The starting design is a 66-residue minibinder that lays two helices against a YybH family protein from an unclassified Bosea.

Target sequence: MSKARTLFGGLVGLLITTTADAWDCARTGTTSPAELHREWIMTGWEKRTGDAPFDFKTKLGKYYDWSSTDVLLYDDLAPERRMARSAEAYGAMWTPIFVSQREVRHAVVDGPDAIIGGELATSTLEFAARLEAGDGRISGIRDRSTLVWRCGAEGWRIVREHNSSYPVDRAEIDRLVPVPATR

Starting binder: MTEERYREIREEYDAYFEERLALIASPNFDPDSEAYKIVMRELAALALLMLEYILERKREERGRRR

Here is the predicted structure of the unmutated complex.
């Protein structure tokens, strides 16, 4: 004896089954792309006499995506205009440069400005940097900095960086990044 | 400095950079070792020279446009 069963299956396929994790990354406040960009330059890259030895992961690691293989990071002071494809490589490139400098001081001279989407955001600012080499020589630059942030479980993380700079003379850098008379 | 001298400095930098990476990869890596301190001192000195060259090129580029 056979049992006949009639199956009524739903013919509607899963039309919308992609459940991307919807992270709620900050659009304003201290963890927004704009304020992270400001902190990244005014604190992350800042080096003062008496600071601990420069360590990229300690100072800057919280801003970068360390897990993705599609990160691309660029600064036009890089030797041979090399681009880094990981935060590890980018930090390794910058470490000898920062060791060579007694101080690196910054000021934001324009921005930050941000455009915030769901998964990605961009931010742009201009900063000045005053570099004091170990021998006391002073160099000054102005730099236009654009960052692309990806929203994830830990908040916004840099996945693209593009910085371009031009040198400025001593009088201009001393106006843009005043150093206390001292001590 | 000349472009040829810069290439020599860059080649020396790249050699020390590879030595740095090898030291870091060692299971006995010690950032306080004399060997590592020497490599980092050489890298910093060469990095400074390369930075100065790059900034000088950028200054010359601005001067030619004026």
């Amino acid at each position: 004896m056979s049992k006949a069963r009639t199956l009524f299956g739903g013919l509607v396929g899963l039309l919308i089954t992609t459940t991307a994790d919807a992270w709620d990354c900050a659009r304003t406040g201290t963890t927004s792309p704009a304020e992270l960009h400001r902190e990244w330059i005014m604190t992350g890259w800042e080096k003062r006499t008496g600071d601990a030895p420069f360590d990229f992961k300690t100072k800057l690691g919280k801003y970068y995506d360390w897990s993705s293989t599609d990160v691309l990071l660029y600064d036009d002071l890089a030797p041979e205009r090399r681009m880094a494809r990981s935060a590890e490589a980018y930090g390794a490139m910058w470490t000898p440069i920062f060791v060579s400098q007694r101080e690196v001081r910054h000021a934001v001279v324009d921005g930050p400005d941000a455009i915030i989407g769901g998964e990605l955001a961009t931010s742009t600012l201009e900063f000045a940097a005053r570099l004091e080499a170990g021998d006391g020589r002073i160099s000054g630059i102005r730099d236009r900095s654009t960052l692309v942030w990806r929203c994830g479980a830990e908040g916004w993380r840099i996945v693209r960086e593009h910085n371009s700079s031009y040198p400025v003379d001593r009088a201009e850098i001393d106006r843009l990044v005043p150093v206390p008379a001292t001590r | 400095m000349t472009e040829e001298r810069y290439r020599e400095i860059r080649e020396e930098y790249d050699a020390y950079f590879e030595e740095r990476l090898a030291l870091i990869a060692s299971p006995n890596f010690d950032p306080d070792s004399e060997a590592y301190k020497i490599v980092m001192r050489e890298l910093a000195a060469l990095a400074l020279l390369m930075l100065e060259y790059i900034l000088e090129r950028k200054r010359e580029e601005r001067g030619r446009r004026r």

The binder's second helix makes most of the contacts. Its middle rests on a target helix around P96 and I97 and on the loop residues L77 and P79, while its E52 and K58 form salt bridges with the target's R137 and D76. The first helix reaches the target's E80, A92 and P96. Below, residues numbered up to 66 are the binder's and higher numbers are the target's. All structures and binding effects here, however plausible, are predictions rather than measurements.

The first variant combines R10→K and A44→Y. R10 pairs with E80, and A44 sits against V99 and S100. Predicted engagement of the target wanes sharply, and no reliable binding arrangement emerges. Tyrosine may be too large for the alanine's space, though the shorter reach of lysine could also matter.

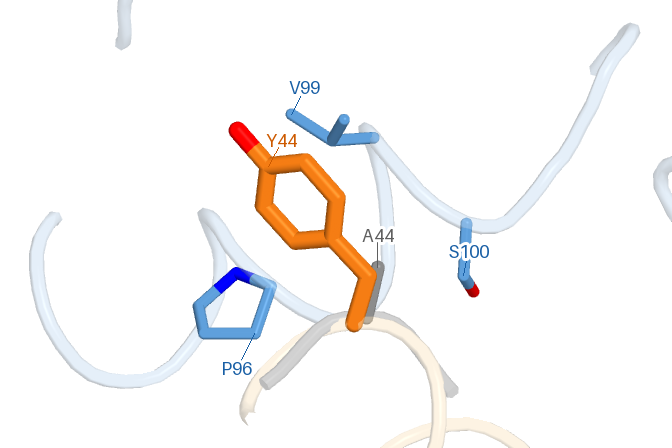
A44→Y near the target's P96, V99 and S100, with the old side chain in gray, the new one in orange and target residues in blue. Throughout, dashed lines are the polar contacts of just the one model drawn; the discussion ignores those that don't recur across predictions.

Next come F17→N, A44→V and E52→W, replacing residues that touch A92, the V99/S100 pair and R137, respectively. This binder is predicted to fall far short of the best design so far, still the starting one. V44 keeps the alanine's partners, N17 only grazes the target, and W52 leans on R137 without a salt bridge. Losing that charge pair is a plausible cost.

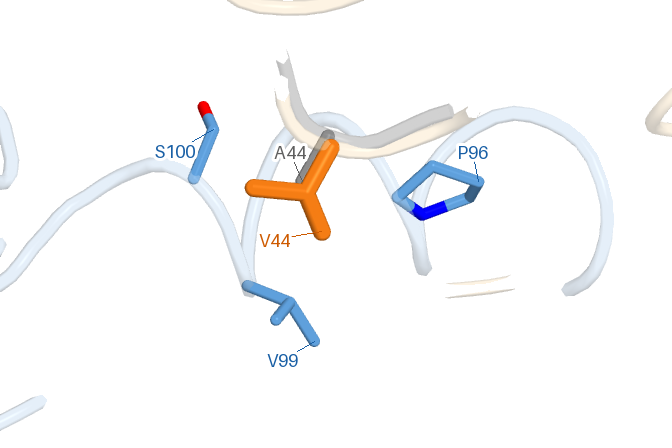
A44→V beside the target's P96, V99 and S100.

Another variant carries F17→E, L48→K and K58→H. F17 touches A92 and L48 touches A133, while K58 pairs with D76, contacts L77 and P167, and hydrogen-bonds to the S165 backbone. Modelled binding is roughly preserved. E17 loses hold of the target and H58 merely rests against D76 and P167, but K48 keeps A133 and adds a salt bridge to D135. That gain may offset the losses.

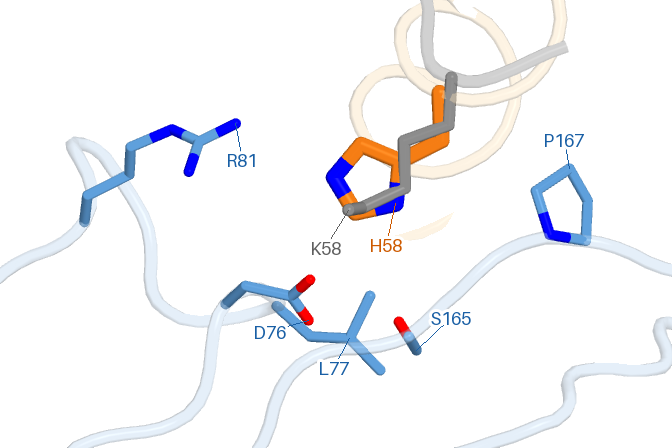
K58→H among the target's D76, L77, R81, S165 and P167.

R20→W and I24→M both alter the first helix, where R20 hydrogen-bonds to the A92 backbone and I24 has no lasting target contact. Predicted engagement intensifies, and both changes carry forward. W20 lies across A92, T95 and P96, and M40 picks up V99. Since M24 stays clear of the target, the likelier contributor is the tryptophan, whose broad ring suits this largely nonpolar helix surface.

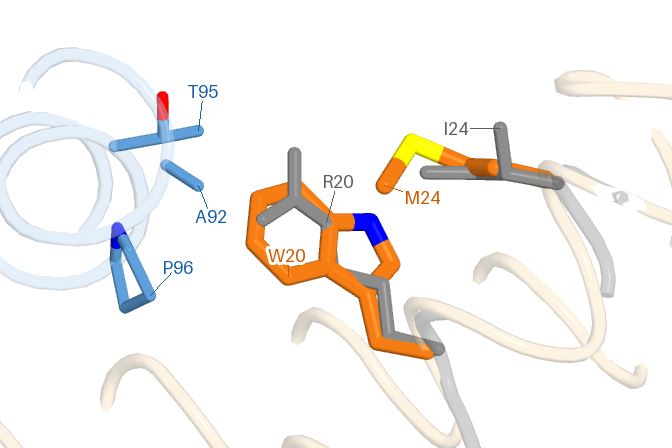
R20→W and I24→M, with the target's A92, T95 and P96.

On that new base, D14→T replaces a salt-bridge partner of R82, and I54→F replaces a residue resting on L77. The binder is expected to do far worse than the best design so far. T14 hydrogen-bonds to E80, F54 spreads over D76, L77 and R81, and K58 loses L77. The ring may crowd this loop, or the lost charge pair may be the cost.

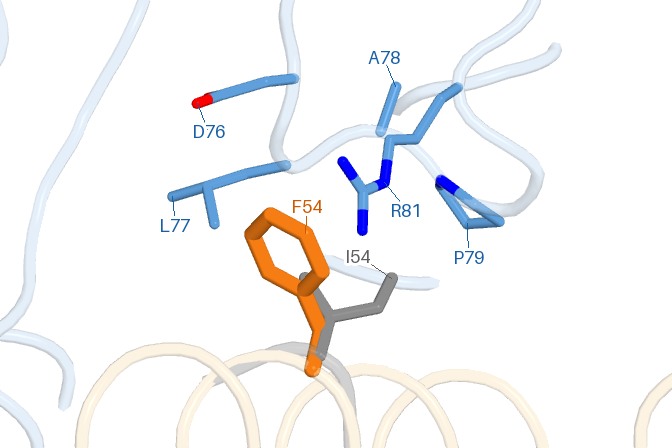
I54→F beside the target's D76, L77, A78, P79 and R81.

R10→F, A47→F and I54→R alter the partner of E80, the alanine against P96 and I97, and the isoleucine on L77. Modelled binding is greatly diminished. F10 touches P79, E80 and R82, F47 reaches P79, M93, W94 and I97, and R54 hydrogen-bonds to the A78 backbone. Meanwhile W20 loses T95 and P96, suggesting that the added bulk shifts the binder off its earlier seat.

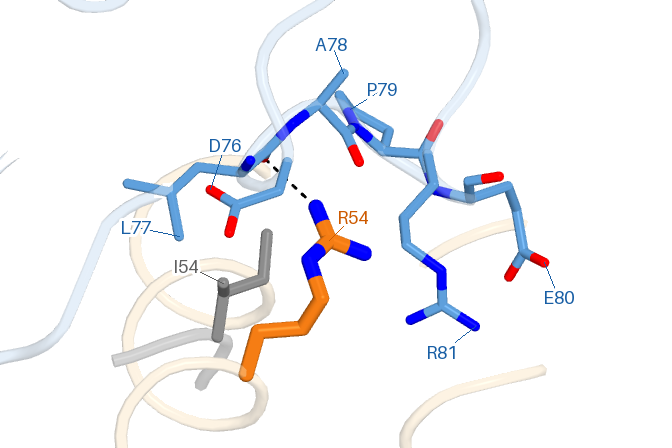
I54→R beside the target loop from D76 to R81.

M40→W and A47→S change neighbors of the target helix: M40 touches V99, and A47 touches P96 and I97. Predicted engagement drops steeply, leaving no dependable model of the complex. Tryptophan may be too bulky, or serine's hydroxyl may be poorly suited to a nonpolar contact.

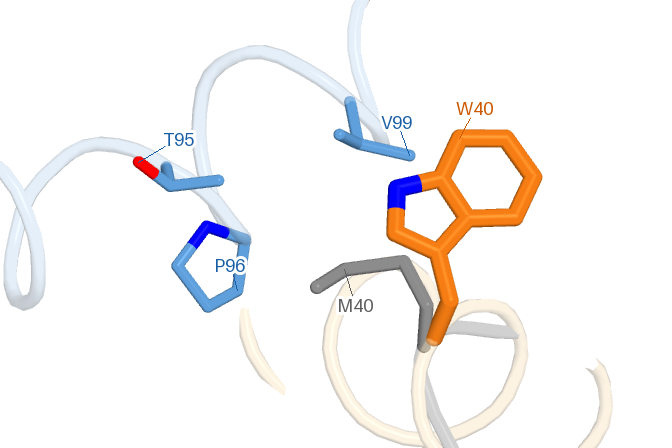
M40→W laid onto the earlier design's pose, near the target's T95, P96 and V99.

The next variant has Y6→R, E52→D and R59→K. Y6 brushes P79 and E80, E52 pairs with R137, and R59 lies against P167. This binder is predicted to trail the best design so far by a wide margin, and its placement is uncertain. Aspartate and lysine keep the original charges but have less reach, which may matter, although the arginine at position 6 could equally be responsible.

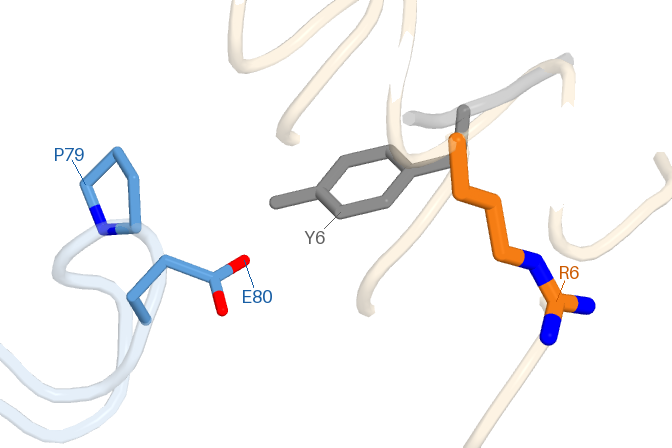
Y6→R laid onto the earlier design's pose, near the target's P79 and E80.

R10→L and E34→P replace the arginine that pairs with E80 and a glutamate with no steady hold on the target. Modelled binding is much diminished, with no trustworthy bound structure. Leucine cannot form the salt bridge, and proline could alter the start of the second helix, so either might contribute.

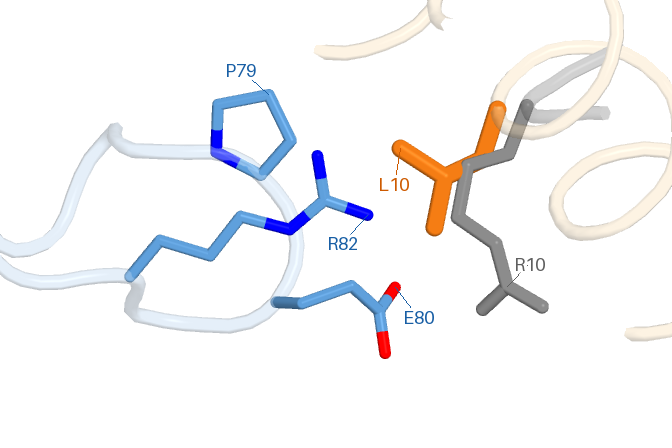
R10→L laid onto the earlier design's pose, near the target's P79, E80 and R82.

Y13→L, D14→G and R62→L replace residues that contact P96, R82 and Y166, respectively. Predicted engagement wanes markedly. L62 touches both Y166 and P167, but L13 only skims P79, G14 loses its partner, and W20 slips off P96. The trouble probably lies in the first helix, which gives up contacts and gains a flexible glycine.

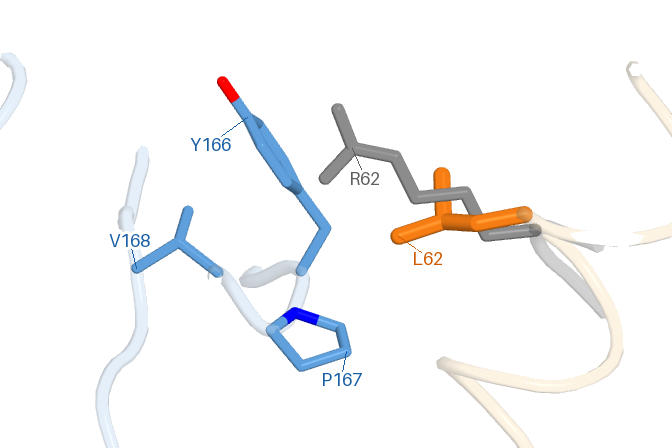
R62→L beside the target's Y166, P167 and V168.

L55→F and K58→Y put rings on neighboring turns of the second helix. L55 lightly touches L77, S139, I141 and P167, and K58 holds D76, L77, S165 and P167. The binder is expected to fare much worse than the best design so far, and it finds no convincing position. Crowding is a reasonable guess, since the loss of K58 was tolerated in the variant with the smaller histidine.

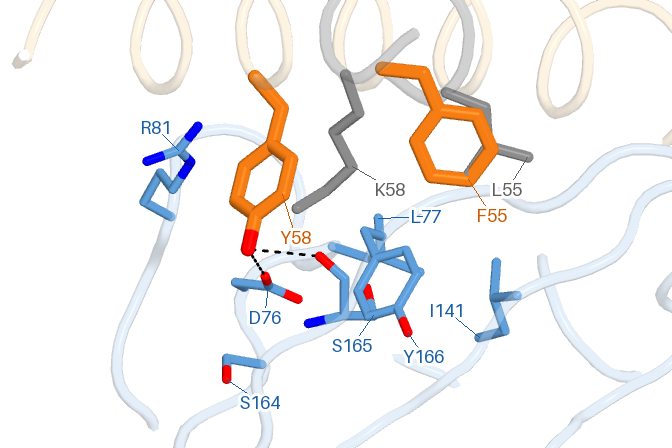
K58→Y and L55→F near the target's D76, L77, R81, I141 and S164 to Y166.

Then come L48→G, L51→F and R64→V. L48 rests on A133, L51 rests on L77, and R64 lies in the tail with no regular partner. Modelled binding is enhanced, and all three changes carry forward. F51 keeps L77 and extends to I97, Q101 and L131, while G48 just grazes S100 and V64 stays free. Nearby, I54 gains P79 and L55 settles onto L77. Y6 now hydrogen-bonds to E80, though the D14–R82 salt bridge is lost. The ring probably fills a mostly hydrophobic hollow, perhaps with glycine making room, but the changes are not tested separately.

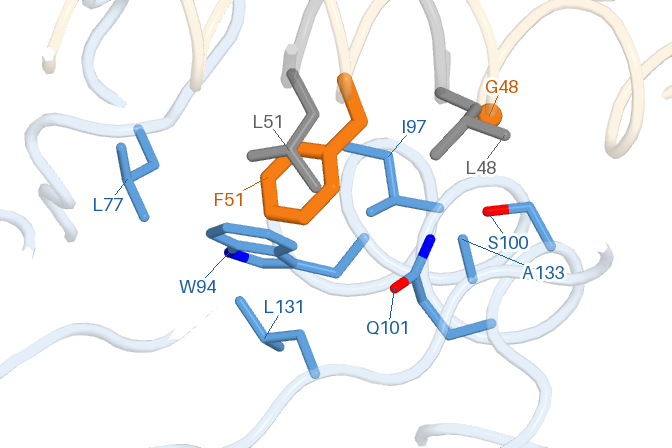
L51→F and L48→G among the target's L77, W94, I97, S100, Q101, L131 and A133.

From there, a variant tries A44→V, L55→I and R65→V. A44 contacts V99 and S100, L55 now contacts L77 and L131, and R65 has no stable partner. Predicted engagement persists about unchanged, so the best design so far stands. V44 keeps the same neighbors and I55 turns to S139, while F51 gains W94 and M40 loses V99. Valine appears to fit at position 44, which points to F17→N or E52→W as the problem in the earlier variant containing it.

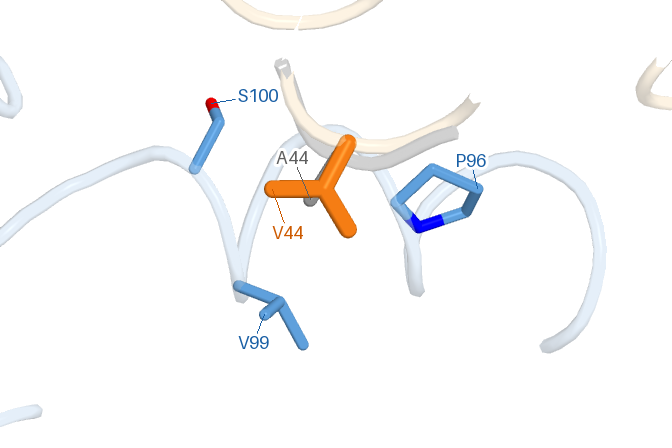
A44→V with the target's P96, V99 and S100.

A47→N, E52→R and K58→I alter the contact with P96 and I97 and the salt bridges to R137 and D76. This binder is predicted to underperform the best design so far badly, with no clear way of docking. Arginine at position 52 could repel R137, isoleucine cannot pair with D76, and asparagine brings a polar group to a nonpolar surface. Any of these could contribute.

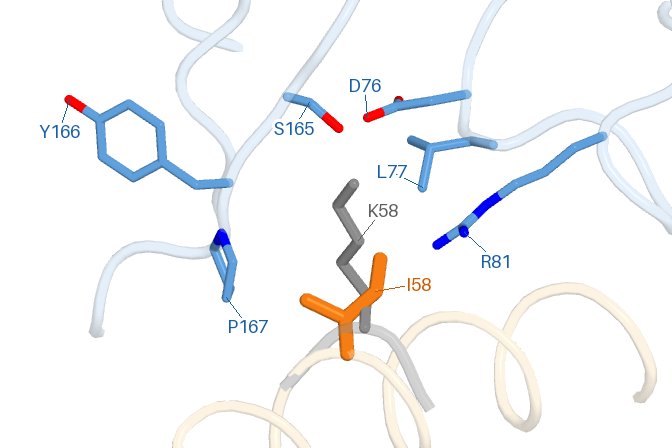
K58→I laid onto the earlier design's pose, near the target's D76, L77, R81 and S165 to P167.

E34→A and R65→V replace two residues that have no lasting contact with the target. Modelled binding is essentially preserved, and neither change is kept. The new side chains also stay off the interface, which probably explains the small effect.

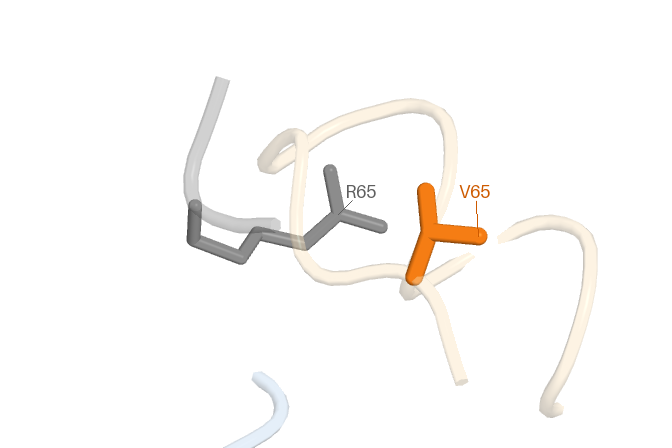
R65→V with the old binder laid onto the new pose and no target residue close enough to draw.

The best design overall carries R20→W, I24→M, L48→G, L51→F and R64→V. It is predicted to bind better than the starting design, and its interface is modelled with confidence.

Final binder: MTEERYREIREEYDAYFEEWLALMASPNFDPDSEAYKIVMRELAALAGLMFEYILERKREERGVRR

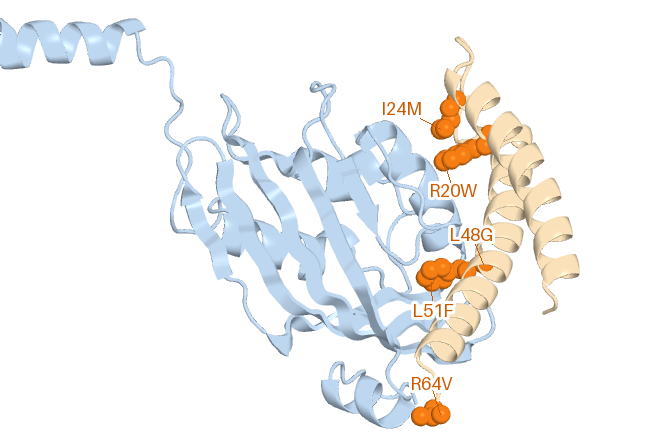
The whole final complex, with the target in pale blue, the binder in pale orange and side chains that differ from the start as orange spheres.

For this target, the predictions favor a nonpolar core with aromatic rings in particular places: tryptophan at binder position 20 over A92, T95 and P96, and phenylalanine at 51 among L77, I97 and L131, accompanied by glycine at 48. Around them, they favor small side chains facing the target helix, with alanine or valine at 44 and alanine at 47, and aliphatic ones at 54 and 55 by the L77 loop.

At the edges, they favor keeping R10 opposite E80 and E52 opposite R137. Every variant that replaces either does much worse in the models, although always alongside other changes. K58 suits D76, but histidine can be tolerated there. With the same caution about combined changes, the predictions argue against large rings at 40, 44, 47, 54 and 55, against polar groups at 47, and against stripping Y13 and D14 together from the first helix.